# Mutating a minibinder against a bacterial methionine sulfoxide reductase

The target was a bacterial peptide-methionine (S)-S-oxide reductase, an enzyme that repairs oxidized methionine. Its sequence may represent one domain of the protein.

Target sequence: MLRTRVGYAGGRKQNPTYHDLGDHTEAFQVDFDPSRTSYEDLLKVFWADHDPCGGAWSRQYRSAIFHHDAQQRRVAERTRDGLGQTRSITTAIEPLDRFWLAEDYHQKHRLRSTPLFDEYATVYPTLDALLASVAVTRVNGYVGGYGTRASLDAEIDKLGLSDQSRTWLLKHAR

The site comprised the target's β-strands and the surrounding helices and loops. The starting 78-residue minibinder laid two helices against the surface, paired a strand with the target's strands, and ended in a third helix.

Starting binder: GEEAEAEAEAAYREYARRLRAIESRPVGSEEERERRRRERRRATRDYFGQLDRIYRRSLAAAYFRFMSFSDRFYDPFQ

Structure prediction before any mutation:
Amino acid sequence: MLRTRVGYAGGRKQNPTYHDLGDHTEAFQVDFDPSRTSYEDLLKVFWADHDPCGGAWSRQYRSAIFHHDAQQRRVAERTRDGLGQTRSITTAIEPLDRFWLAEDYHQKHRLRSTPLFDEYATVYPTLDALLASVAVTRVNGYVGGYGTRASLDAEIDKLGLSDQSRTWLLKHAR
Amino acid sequence: GEEAEAEAEAAYREYARRLRAIESRPVGSEEERERRRRERRRATRDYFGQLDRIYRRSLAAAYFRFMSFSDRFYDPFQ
Repeated sequence: MLRTRVGYAGGRKQNPTYHDLGDHTEAFQVDFDPSRTSYEDLLKVFWADHDPCGGAWSRQYRSAIFHHDAQQRRVAERTRDGLGQTRSITTAIEPLDRFWLAEDYHQKHRLRSTPLFDEYATVYPTLDALLASVAVTRVNGYVGGYGTRASLDAEIDKLGLSDQSRTWLLKHAR
Repeated sequence: GEEAEAEAEAAYREYARRLRAIESRPVGSEEERERRRRERRRATRDYFGQLDRIYRRSLAAAYFRFMSFSDRFYDPFQ
């Protein structure tokens, strides 16, 4: 996985916002290098991270896959069928019509609450540039308690952090 | 894949070389320390611009929502 964005998908409302998303579901876009990580590998993580028979409490927060071509649909259906569940699977599998990018303050939410955000903001003057950053995506994950110490130690010098921010991240990461 | 990772590694090596050059100069005034900070930010911006160009060529996209990481707009991937 190289980078992520958050937004809205699966509904018909135009120009959704957090406070007025209509019939959309909150969604993630995951950009990945297919030579290193397959779509099926991403779906294994997706299926492991929720109860596929747990039902949908709301359209906003339901579990869903939004496929954007026939190959993605086939892989999504194959991985669903391969779960071996005896109960009805409630996770939605739907075509992606459009992904609507969420408001700036939702992007990299965990990072925004740290001193690292201001430092990266001096490097990334636009939201689009910030969202393109592999470093920002990895740091947002580390701040959220994901990843390993070994992986952080191996890449800490590649994250474009000052010495002070590097020390902060190493101290506050899991 | 391998081409993108090799290019990213080369971009990192150039970035590291620039940072070492910037930080090797003695600074004695606040003006000189400010210049060093600006130079470092420019070096970092150039490096990240290179990474963006390298990875945009090889990216695919997937779209989904899942419940176990339902903290609002939290990124659950590595």

All structures here were modeled, so every effect on binding is a prediction, not a measurement. Each mutant was made from the best design at that point, called the parent.

## 1. A60->S

With A60->S, predicted affinity was about level with the parent's. On the binder's strand, serine reproduced alanine's backbone pairing with target F32 and its packing against target F32 and P34. The hydroxyl added no new interaction, and A60 was kept.

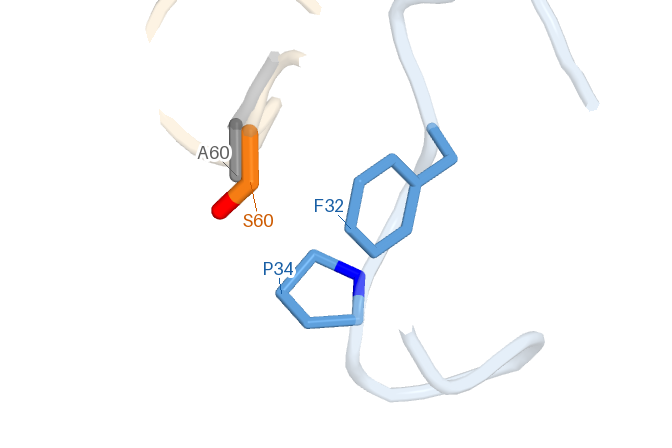
A60->S beside target F32 and P34, with the old side chain gray, the new one orange and target residues blue. These views use one predicted model apiece and draw its polar contacts as dashes; the discussion ignores those that don't recur across predictions.

## 2. L59->F/R65->N

The L59->F/R65->N mutant showed a gain in predicted affinity. In the loop before the binder's strand, F59 kept leucine's contacts with target R3, D31 and F32, and its larger ring also reached target M1 and V134.

At the strand's other end, R65 had lain against target T25, E26 and Y61. N65 instead met target R62 and S63 and added a hydrogen bond to the backbone of target A64, while binder F66 took up backbone pairing with target E26. Either mutation could have contributed, and both were carried forward.

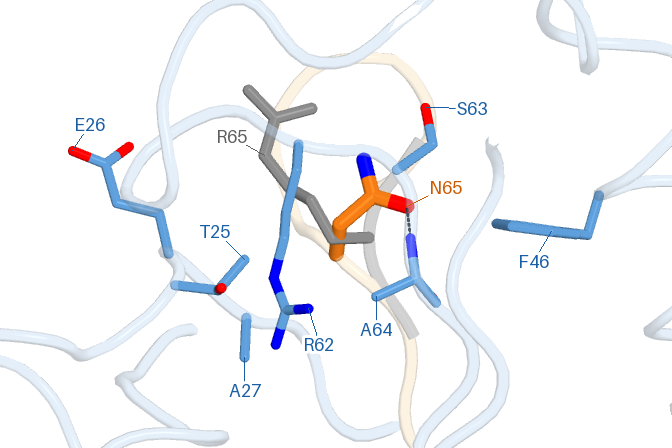
R65->N with target T25, E26, A27, F46, R62, S63 and A64.

## 3. N65->R/F66->S

Modeled recognition of the target was poorer in the N65->R/F66->S mutant, and the binder adopted a different pose. R65 now paired with target F32, formerly the partner of binder A60, which suggested that the strand had slipped out of register. Binder F66 had rested on target V6, E26 and A27, whereas S66 hydrogen-bonded to target D31 and Q72. Losing the ring may have removed an anchor, though the mutations were not separated. The parent stayed.

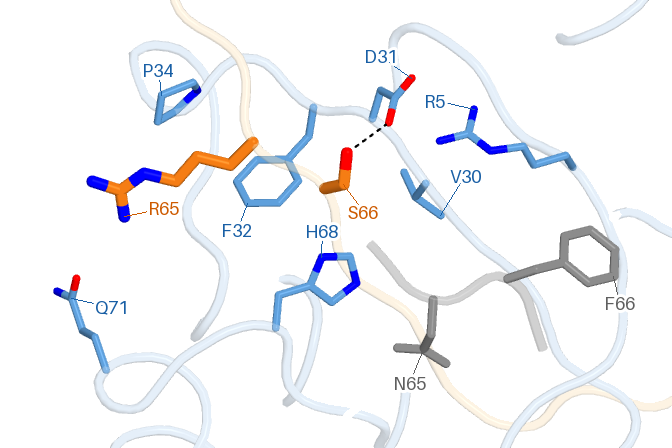
N65->R/F66->S, with the old binder laid onto the new pose, near target V30, D31, F32, P34 and H68.

## 4. E5->L/D52->F

E5->L/D52->F likely lost to the parent on binding by a wide margin. E5, in the binder's first helix, had formed a salt bridge with target R36, which leucine cannot make. D52, in the second helix, had only grazed target Y124, A132, S133 and V134. The mutant gave no reliable model of the complex, so neither the lost charge pair nor the added bulk could be singled out. It was dropped.

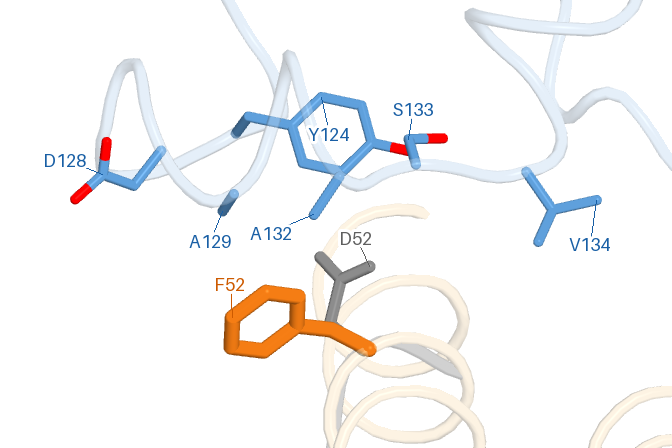
D52->F near target Y124, A132, S133 and V134.

## 5. Y47->W/F73->M

Carrying Y47->W/F73->M, the design was probably a much weaker binder than the parent. Y47, in the binder's second helix, had hydrogen-bonded to the backbone of target K158. F73, in the third, had sat among the nonpolar target residues L2, F28, V30 and L42. Tryptophan lacks tyrosine's hydroxyl, and flexible methionine may fill such a pocket less well than a ring. These remained guesses because the mutant's placement was too uncertain to interpret. Neither mutation was kept.

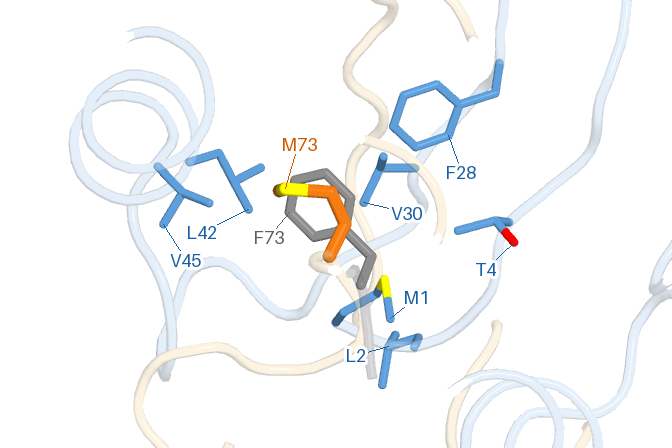
F73->M among target L2, T4, F28, V30, L42 and V45.

## 6. A61->M/P76->V

A61->M/P76->V raised the predicted affinity above the parent's. On the binder's strand, M61 made the same backbone hydrogen bonds to target H68 and Q72 as alanine had. In the third helix, P76 had scarcely reached target L2, whereas V76 packed against target V45. Replacing proline also restores a backbone NH, which may have steadied the helix. The contacts pointed more toward V76, but it was not tested alone. This mutant became the parent.

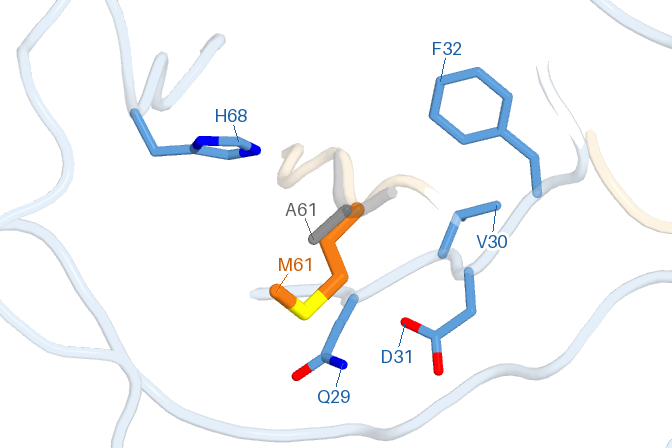
A61->M with target Q29, V30, D31, F32 and H68.

## 7. Y63->W/Y74->L

The Y63->W/Y74->L mutant showed a loss of predicted affinity. On the binder's strand, W63 preserved tyrosine's contacts with target Q29, F66, H68, L96 and F99. The larger difference lay in the third helix, where Y74 had hydrogen-bonded to target T4 and N140 while packing on target T4, T137, G141 and Y146. L74 shifted toward target R138, Y142 and G147 and made neither bond. The missing hydroxyl was a plausible cause, although W63 could not be cleared. Both tyrosines stayed.

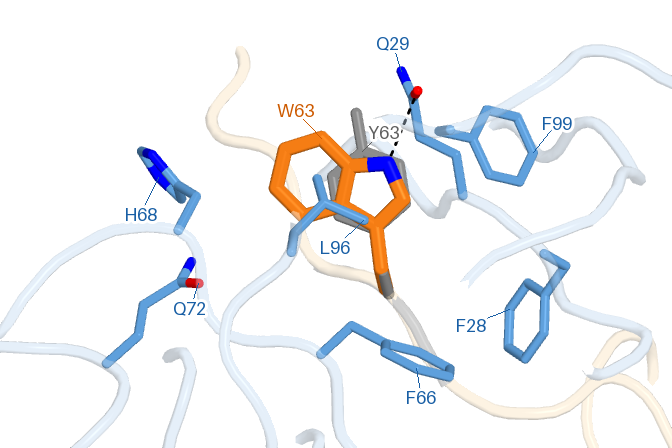
Y63->W among target Q29, F66, H68, L96 and F99.

## 8. F77->L

In the F77->L mutant, computed recognition fell below the parent's. F77, in the binder's third helix, had covered target T37, L42 and V45. Leucine kept the first two and touched target L2, but lost V45. Elsewhere, binder D71 lost a hydrogen bond to target Y146, and binder R72 gained a salt bridge with target D49. Since this was a single mutation, it suggested that the patch suited a broad ring better than a smaller aliphatic group. F77 was retained.

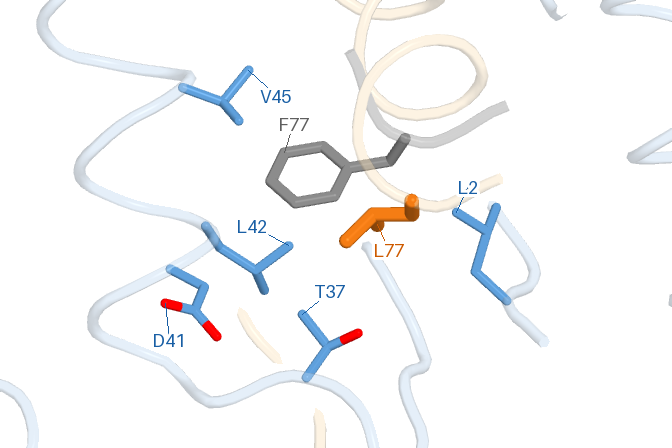
F77->L against target L2, T37, D41, L42 and V45.

## 9. G1->N/Y74->S

Against the parent, G1->N/Y74->S likely lost heavily on binding. At the binder's N terminus, asparagine kept glycine's backbone hydrogen bonds to target D33 and S35. S74, however, only brushed target R138 and G141, giving up tyrosine's packing and its bonds to target T4 and N140. Together with the leucine mutant, this suggested that position 74 needed both a ring's reach and a polar tip, though neither replacement was made alone. The mutant was discarded.

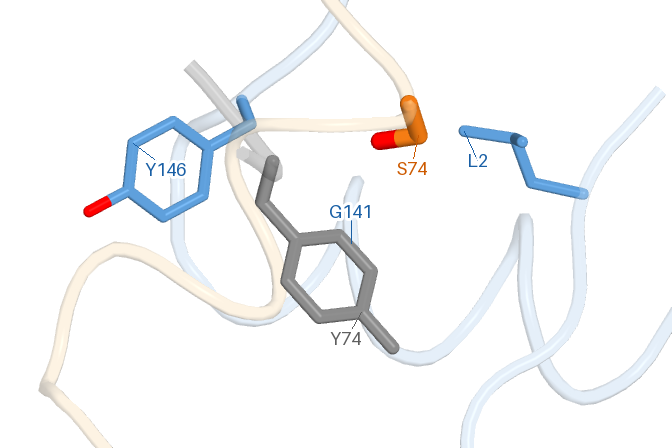
Y74->S, with the old binder laid onto the new pose, near target L2, G141 and Y146.

## 10. F48->L

With F48->L, the design was probably a stronger binder than the parent. F48, in the binder's second helix, had touched target Y120, V123, Y124, A135, L159 and G160. Leucine kept only Y120, Y124 and G160, while binder D52 gained packing on target S133. The smaller side chain may have let the helix seat more comfortably, a reminder that touching more residues need not mean fitting better. L48 was carried forward.

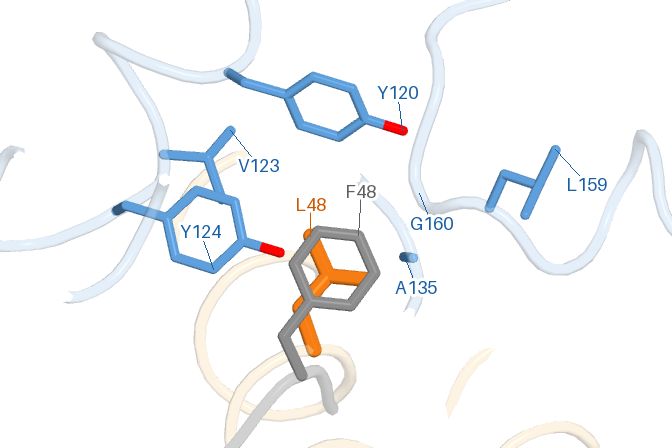
F48->L with target Y120, V123, Y124, A135, L159 and G160.

## 11. F59->Q

F59->Q lowered the predicted affinity relative to the parent. The ring in this binder loop had spanned target M1, L2, R3, D31, F32 and V134, but glutamine touched only D31. A flexible, polar side chain apparently could not cover this partly nonpolar surface, and F59 stayed.

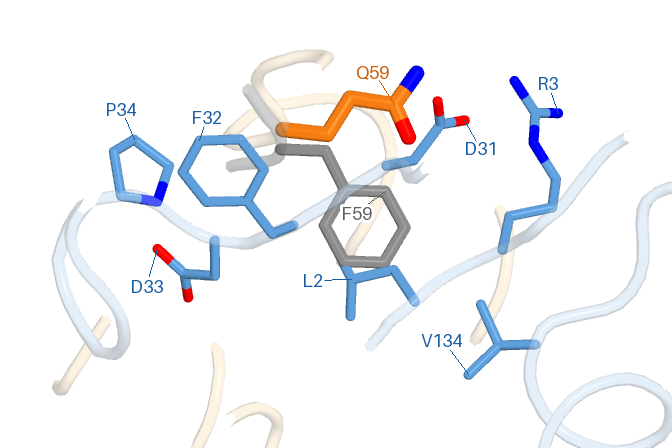
F59->Q near target L2, R3, D31, F32 and V134.

## 12. D52->N/N65->R

D52->N/N65->R brought a drop in predicted affinity. Binder N52 lost aspartate's charge but still packed on target S133 and hydrogen-bonded to the backbone of target V134. Binder R65 kept its strand pairing with target A64 but lacked asparagine's additional bond to that backbone. All three comparisons at position 65 thus favored the design carrying asparagine, although each included a second mutation. The parent was unchanged.

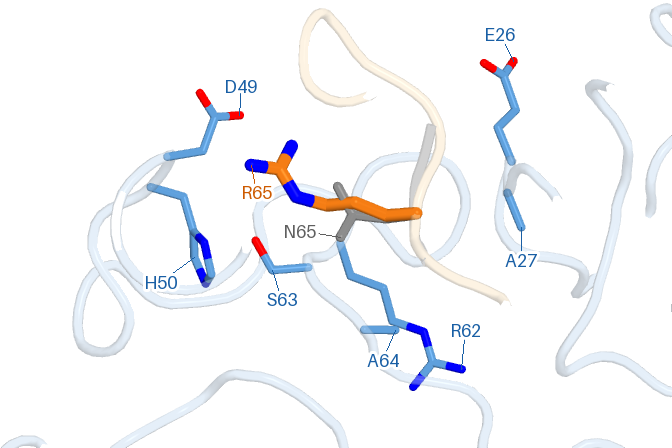
N65->R with target E26, A27, R62, S63 and A64.

## 13. R45->E/R56->L

Modeled recognition was far poorer in the R45->E/R56->L mutant than in the parent. Both positions lay in the binder's second helix. R45 had packed on target V123 and P125, while the shorter glutamate reached only V123. L56 removed a like-charge approach to target R3 but made almost no contact in return. These modest changes did not explain so large a loss. Both arginines were kept.

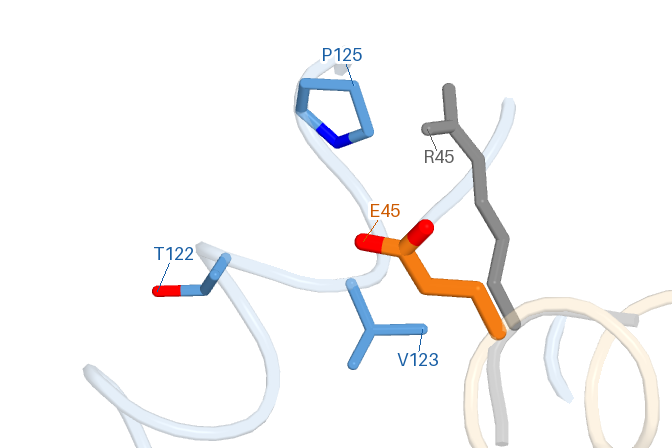
R45->E beside target T122, V123 and P125.

## 14. L48->F/F69->M

L48->F/F69->M likely lost to the parent on binding. Binder F48 regained target V123, A135 and L159, but binder D52 lost its packing on target S133, mirroring the earlier single mutation. In the binder's third helix, M69 kept phenylalanine's contacts with target V45 and F46 and traded target D49 for F28 and L42. The reversal at 48 may have been enough to explain the result, leaving the effect of M69 unknown. Neither was adopted.

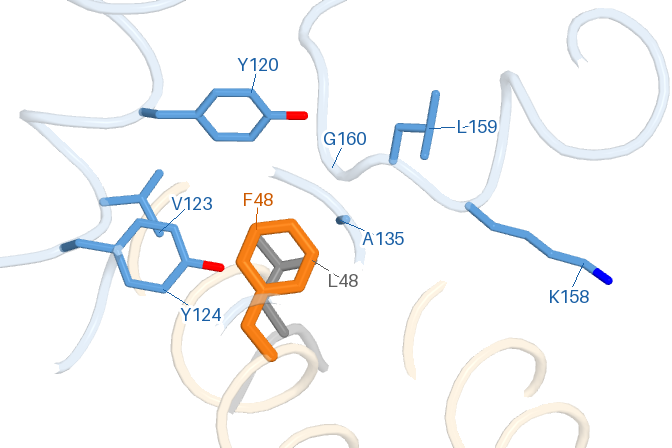
L48->F with target Y120, V123, Y124, A135, L159 and G160.

## 15. F59->Y/V76->G

Carrying F59->Y/V76->G, the design was probably a weaker binder than the parent. Binder Y59 hydrogen-bonded to the backbone of target M1 but no longer packed on target M1 or L2. Binder G76 gave up nearly all of valine's contact with target V45, and glycine also tends to loosen helices. Either mutation could have been responsible, and the parent stood.

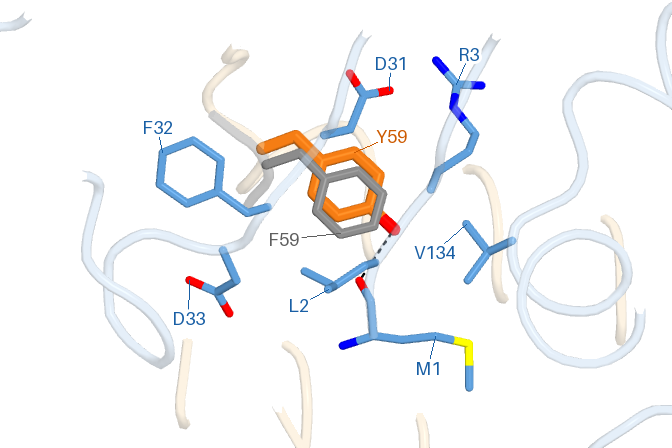
F59->Y near target M1, L2, R3, D31, F32 and V134.

## The best design and what the target wants

The best design was mutant 10, carrying F48->L/L59->F/A61->M/R65->N/P76->V. It was predicted to bind far better than the starting design, with a confidently modeled interface.

Final binder: GEEAEAEAEAAYREYARRLRAIESRPVGSEEERERRRRERRRATRDYLGQLDRIYRRSFAMAYFNFMSFSDRFYDVFQ

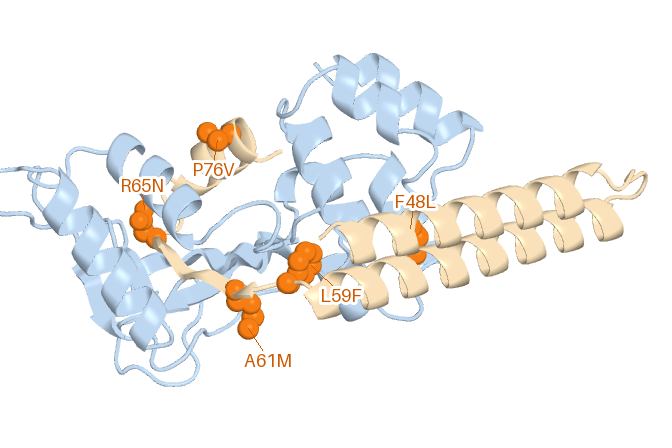
The whole final complex, with the target pale blue, the binder pale orange and the side chains that differ from the start as orange spheres.

The predictions favored a binder strand held in register, with positions 60, 62, 63, 64, 65 and 66 pairing with target F32, V30, F66, F28, A64 and E26, respectively. Alanine and serine served equally at 60, and the better designs had asparagine at 65 and phenylalanine at 66.

Single mutations gave the clearest side-chain preferences: phenylalanine over glutamine at binder 59, across target M1 to R3 and V134; phenylalanine over leucine at 77, on target L42 and V45; and leucine over phenylalanine at 48, against target Y120 and Y124. Paired mutations more tentatively supported tyrosine at binder 74, bonding to target T4, and valine at 76, on target V45.

The predictions argued against shrinking the rings at binder 66, 74 and 77, making 59 polar, or adding bulk back at 48. Binder E5, R45, Y47, D52, R56 and F73 each changed in a pair with a large predicted loss, so they are best preserved until tested singly.